Designing a minibinder for a Corynebacterium Death-on-curing family protein

The site on this Death-on-curing family protein from Corynebacterium mixes greasy side chains with charged ones on a mostly helical surface. The problem for a binder is to cover the nonpolar parts without stripping water from polar groups and leaving them unpaired. No experiments stand behind the structures or binding outcomes here; both are computed predictions.

The target sequence: MDIRQVFSLEVIKPLLEELGFVARDWGLVDAALQPPFSTFGGHEFYPDAFSKTAALISSIEDGHPFIDGNKRVGLYLATLMLKAHGLDSFRVPDDEFFDILCRSARGELDVGEIAALLRRHFPSTPGWS

The starting binder, 70 residues long: MKLFTEKEAEEFLEAVKEAFKNAKSDEEAEKILNAALKVAFEQGNDLLVAGILKLIVVLAFQKAERRKNQ

Here is the predicted structure of the unmutated complex.
Amino acid sequence: MDIRQVFSLEVIKPLLEELGFVARDWGLVDAALQPPFSTFGGHEFYPDAFSKTAALISSIEDGHPFIDGNKRVGLYLATLMLKAHGLDSFRVPDDEFFDILCRSARGELDVGEIAALLRRHFPSTPGWS
Amino acid sequence: MKLFTEKEAEEFLEAVKEAFKNAKSDEEAEKILNAALKVAFEQGNDLLVAGILKLIVVLAFQKAERRKNQ
Repeated sequence: MDIRQVFSLEVIKPLLEELGFVARDWGLVDAALQPPFSTFGGHEFYPDAFSKTAALISSIEDGHPFIDGNKRVGLYLATLMLKAHGLDSFRVPDDEFFDILCRSARGELDVGEIAALLRRHFPSTPGWS
Repeated sequence: MKLFTEKEAEEFLEAVKEAFKNAKSDEEAEKILNAALKVAFEQGNDLLVAGILKLIVVLAFQKAERRKNQ
């Protein structure tokens, strides 16, 4: 599975519209989806599931691409990113997951901190990247 | 509309999880989860929304697995 394709606007837009989310501008949504897949010199800035998920959370919460529900969209897309890497997102307690999103939206967590908070729930997960 | 107490919200989410587990088809599961999400939004309950959104993602992957077997 090509995870970049799963997070293309072509795939994501219909899913979010079905859930009732209203973008301020779908171009802003597209821009918010790009940072997890950023590369330099042919290698990814965020090579593993937790760093990609953290970059996605940070991008959504910083960009505010939706009129309302940016934290809920962040939760949905973060859950999708973890699941796309074969990880059970239910291992992260719902209240902690939402707290991470709120703290990110307030600028209190950087990508490294978010990744660490997520990773600690998966100490024995094989096959992750 | 009557707002759930914390206990009622937990009970609702557990009922949704059980109905999802027992759904006979992806279409039935989609109907259950969409209806539940609408209730969660009306309640303004972020934790309830979170639990239901996680189930929606689970369903999406179950559907992908079934296509792999066709």

Every mutation is in the binder, and each design is compared with the parent sequence, meaning the best one so far. The starting binder has no reliably predicted placement on the target, so its residues have no contacts I can trust.

The first design is N45M/L53W/V57A, which puts methionine in a loop and, in helix 3, enlarges one side chain and trims another. My guess from the prediction is that this weakens binding. The placement remains uncertain, and I cannot single out any one mutation.

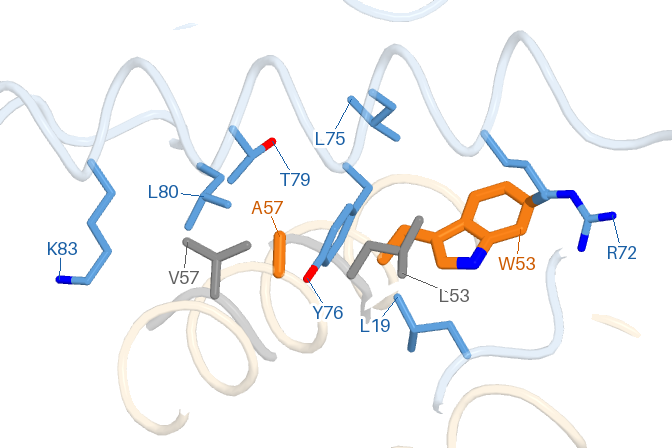
L53W and V57A near target Y76, T79 and L80, with old side chains gray, new ones orange and target residues blue. Each close-up shows one of several predicted models, with close polar atoms joined by dashes; only those that persist from model to model count as bonds in the text.

L53W/K54M/F61E adds a bulky ring to helix 3, removes a positive charge and trades a phenylalanine for an acid. Under this variant, interaction with the target is predicted to be disfavoured. There are no dependable contacts to explain why.

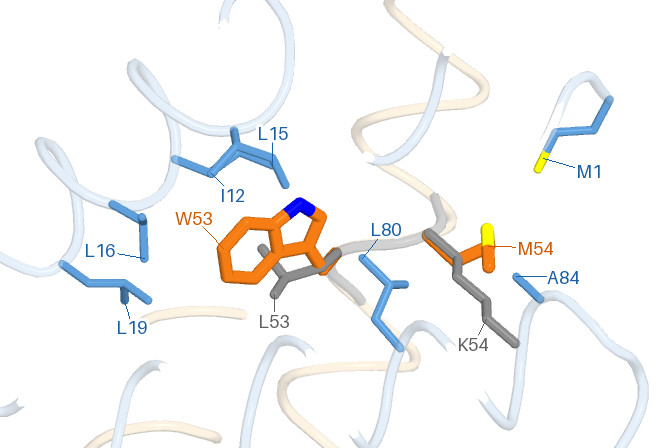
K54M and L53W near target L15, L19 and L80, with the old binder laid onto the new pose.

A single change is made to helix 3: K54H, replacing a long, charged side chain with a shorter, mostly neutral ring. The predicted outcome for binding is a decline, again without a settled placement.

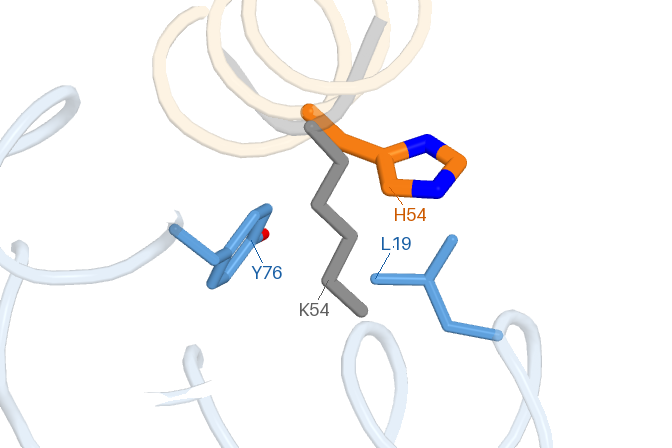
K54H near target L19 and Y76, with the old binder laid onto the new pose.

L47Y puts an aromatic ring near the start of helix 3. The model estimates that binding hardly changes. The docking is still unresolved, and the mutation is not kept.

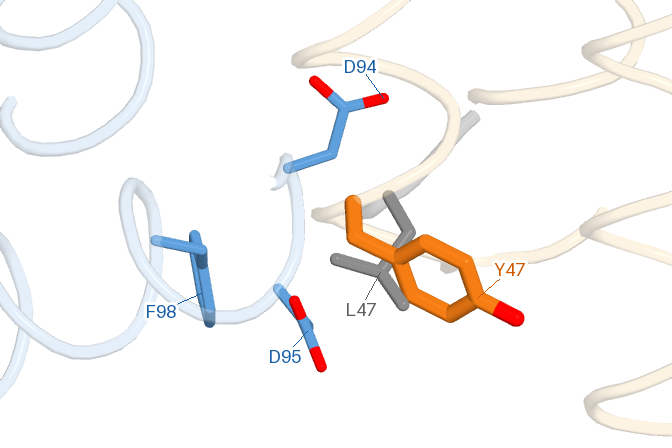
L47Y near target D94, D95 and F98.

F12Y/L37Y/A50N adds a polar group to each of the three helices. My guess, going by the calculation, is that binding stays about the same. No clear interface emerges, and the parent sequence stays.

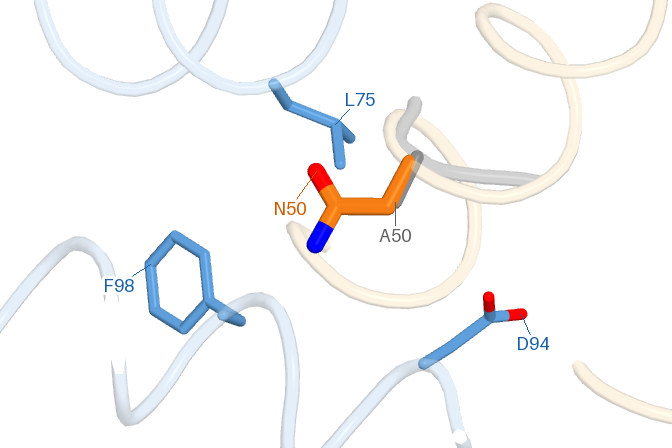
A50N near target L75, D94 and F98.

K68F replaces a lysine near the end of helix 3 with a hydrophobic ring. With this variant, binding is expected to be less favourable. The structure is too uncertain to supply a reason.

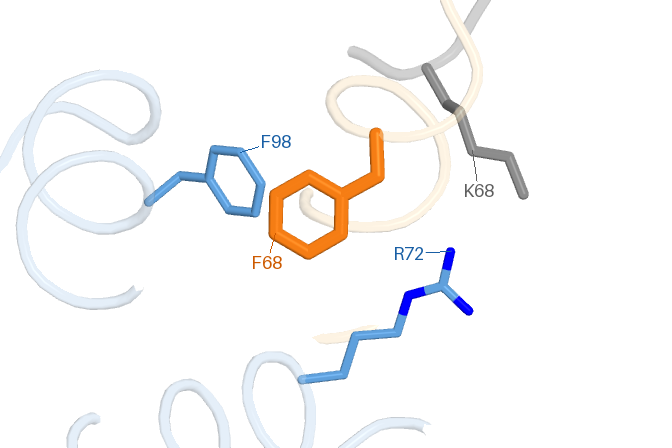
K68F with target R72 and F98, the old binder laid onto the new pose.

Three side chains are shortened in N45S/L53A/K54A, one in the loop and two in helix 3. The computed result is a decline in binding, with no trustworthy contacts to interpret.

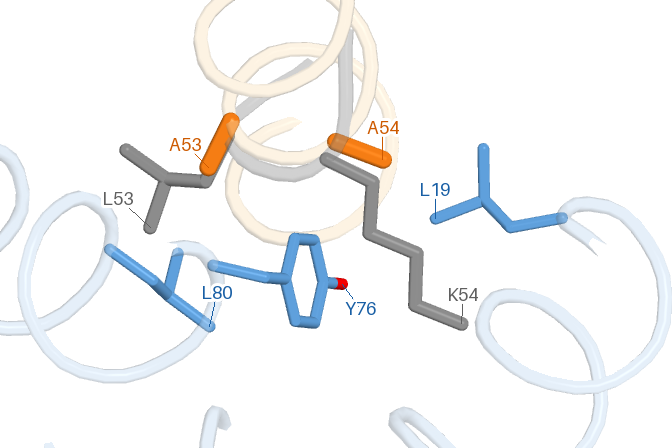
K54A and L53A near target L19, Y76 and L80, with the old binder laid onto the new pose.

V49A trims a branched side chain early in helix 3. The model estimates that this boosts binding, and it becomes the parent sequence. The binder now has a credible placement, with helix 3 lying against the target, yet its A49 only grazes target R72. The gain is therefore probably indirect: alanine favours a helix more than valine does, and it may leave room for a closer approach.

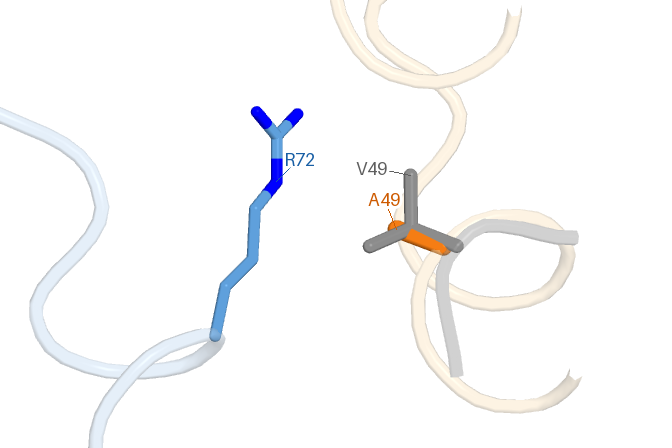
V49A beside target R72.

K54R/F61D alters two helix 3 residues. In the parent sequence, K54 lies against target T79, F90 and F97, hydrogen-bonds to the backbone of target S89 and V92, and forms a salt bridge with target D94. Binder F61 nestles among target M1, L80, K83 and A84. My reading of the prediction is that the pair weakens binding. The placement becomes uncertain. Arginine's broad tip may not fit where lysine's does, and aspartate probably suits a largely nonpolar patch poorly, but the two effects cannot be separated.

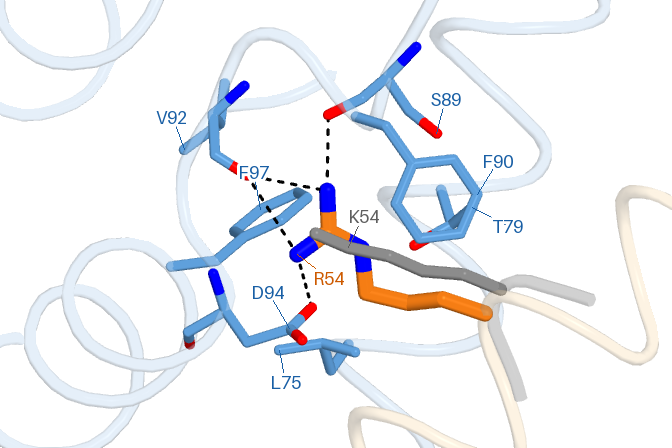
K54R among target T79, S89, F90, V92, D94 and F97.

In F41R/L47M/A49T, the residues replaced are F41 in helix 2, which rests on target F21 and R72; L47, which meets target D94 and D95; and A49, at the edge of target R72. Under this variant, the modelled interaction is disfavoured, and the binder loses its defined position. Repulsion between the new arginine and target R72 is plausible, as is crowding from a branched residue at binder position 49.

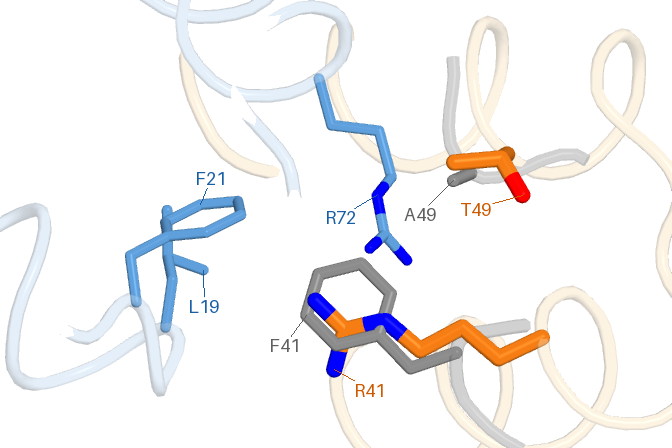
F41R and A49T near target L19, F21 and R72.

One change is made next, F61V, at the ring that sits among target M1, L80, K83 and A84. The predicted outcome is a large decline in binding, with no reliable docking left. Valine is still hydrophobic, so I infer that this patch needs the reach and broad face of phenylalanine too.

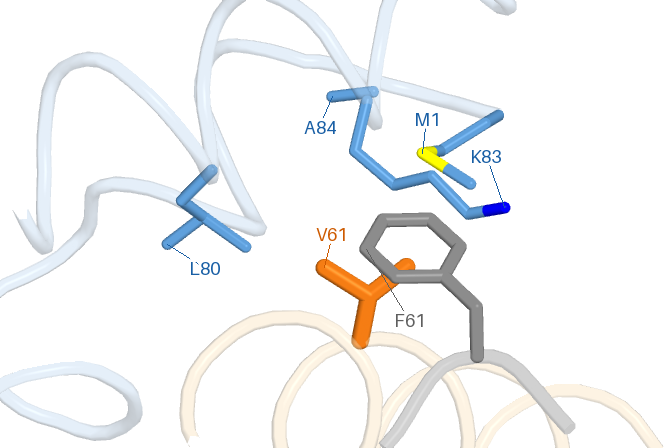
F61V among target M1, L80, K83 and A84.

F41K swaps the ring lying against target F21 and R72 for lysine. The model estimates that this diminishes binding. The lysine only brushes target R72, and the contact with target F21 is gone. It probably gives up aromatic packing while bringing like charges together.

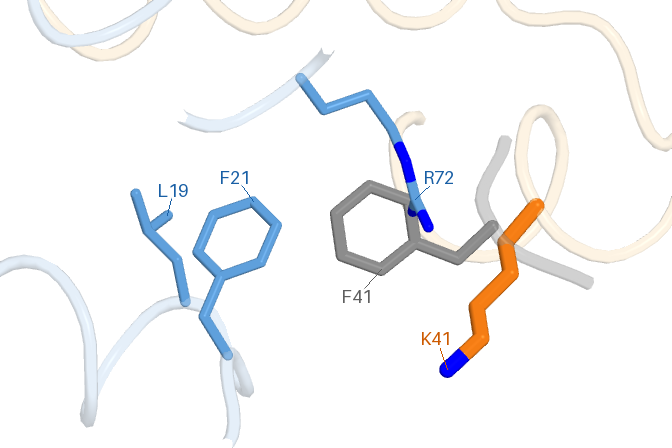
F41K near target L19, F21 and R72.

F41R/A49V/G51A replaces that same ring, restores valine beside target R72, and adds a methyl group to a helix 3 glycine that skims target D94. My guess from the modelling is that binding weakens greatly. No firm placement survives. That agrees with the single mutations at binder positions 41 and 49, although the share due to G51A is unknown.

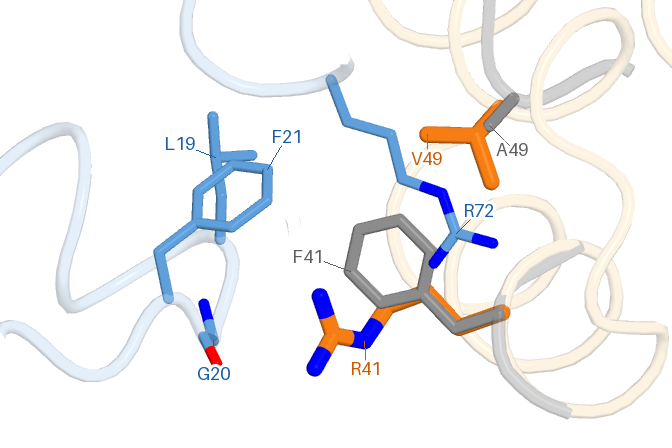
F41R and A49V near target F21 and R72, with the variant laid onto the earlier design's pose.

K54Q puts a neutral amide in place of the lysine that reaches target D94 and the backbone of target S89 and V92. Under this variant, interaction is predicted to be strongly disfavoured, and the docking becomes doubtful. Glutamine can hydrogen-bond, but it is shorter and cannot form the salt bridge, which suggests that reach, charge or both matter here.

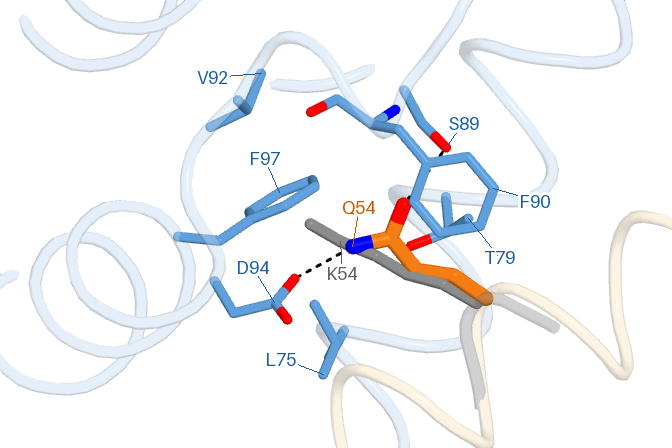
K54Q among target T79, S89, F90, V92, D94 and F97.

Two helix 3 alanines change in A50L/A60E. Binder A50 touches target L75 and D94, while A60 has no consistent partner. The computed outcome for binding is a large improvement, and both mutations join V49A in the parent sequence. L50 keeps the old contacts and also reaches target F97, while E60 lies against target Y76 and hydrogen-bonds to it. Elsewhere, binder L47 picks up target F98 and binder K54 adds packing against target S89, although binder L53 loses target R72 and L75. Leucine probably fills spare hydrophobic space as glutamate supplies a polar partner, but neither is tested alone.

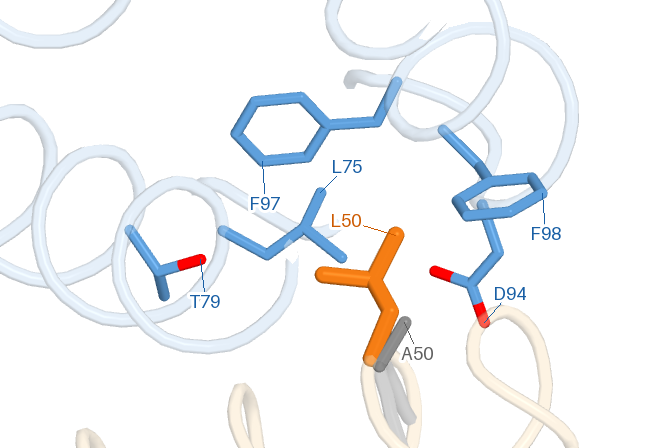
A50L near target L75, D94, F97 and F98.

E6K/N34K/L47I spans all three helices. Binder E6 in helix 1 and N34 in helix 2 make no lasting contact, while L47 lies against target D94, D95 and F98. The model estimates that the combination boosts binding, and it is kept. Binder K34 now sits against target E18 and forms a salt bridge with it, I47 keeps the same neighbours, and K6 still has no steady partner. The salt bridge is the most visible explanation, though the three mutations are never separated.

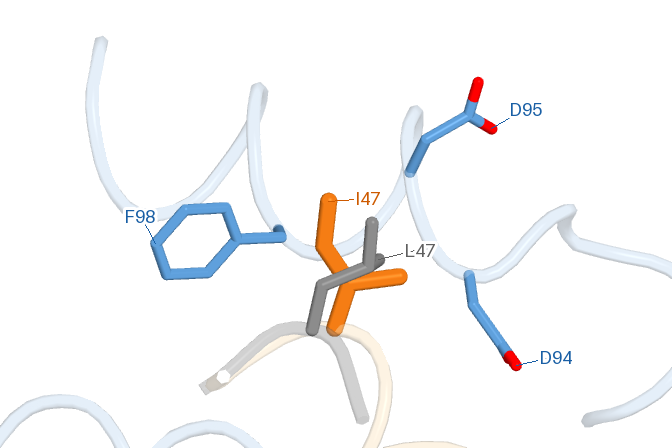
L47I near target D94, D95 and F98.

The best design overall is E6K/N34K/L47I/V49A/A50L/A60E, which has a confidently modelled interface and is predicted to bind far better than the start. Its sequence: MKLFTKKEAEEFLEAVKEAFKNAKSDEEAEKILKAALKVAFEQGNDILALGILKLIVVLEFQKAERRKNQ

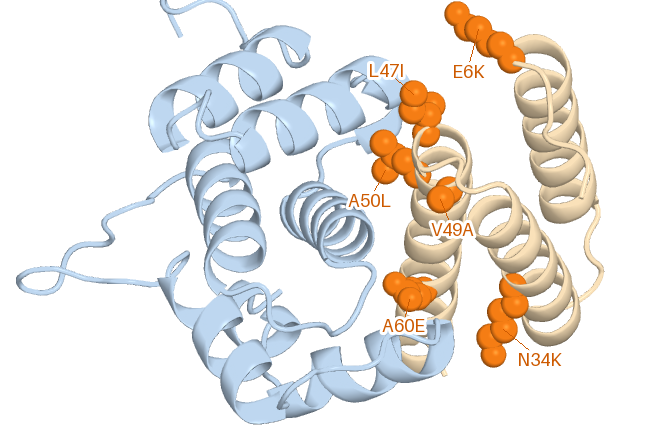
The whole final complex, with the target pale blue, the binder pale orange and side chains that differ from the start as orange spheres.

For this target, the predictions favour a mostly hydrophobic face on helix 3, with polar groups placed where they find partners. The clearest preferences in the binder are lysine at 54, pairing with target D94 and nearby backbone; phenylalanine at 61, covering the patch around target L80; and, on helix 2, phenylalanine at 41 against target F21 and R72. Binder position 49 does best as a small alanine. Aliphatic residues complete the face, with binder I47 and L50 reaching target F98 and F97, L53 and V57 on target Y76, L55 and V58 on target F90, and I56 on target L19.

Around that core, the favoured design pairs binder K34 with target E18, binder D46 with target R72, and binder E60 with target Y76, though none of these pairs is tested in isolation. The predictions argue against putting a positive charge at binder position 41, returning to a branched side chain at 49, replacing the lysine at 54, or shrinking the side chain at 61.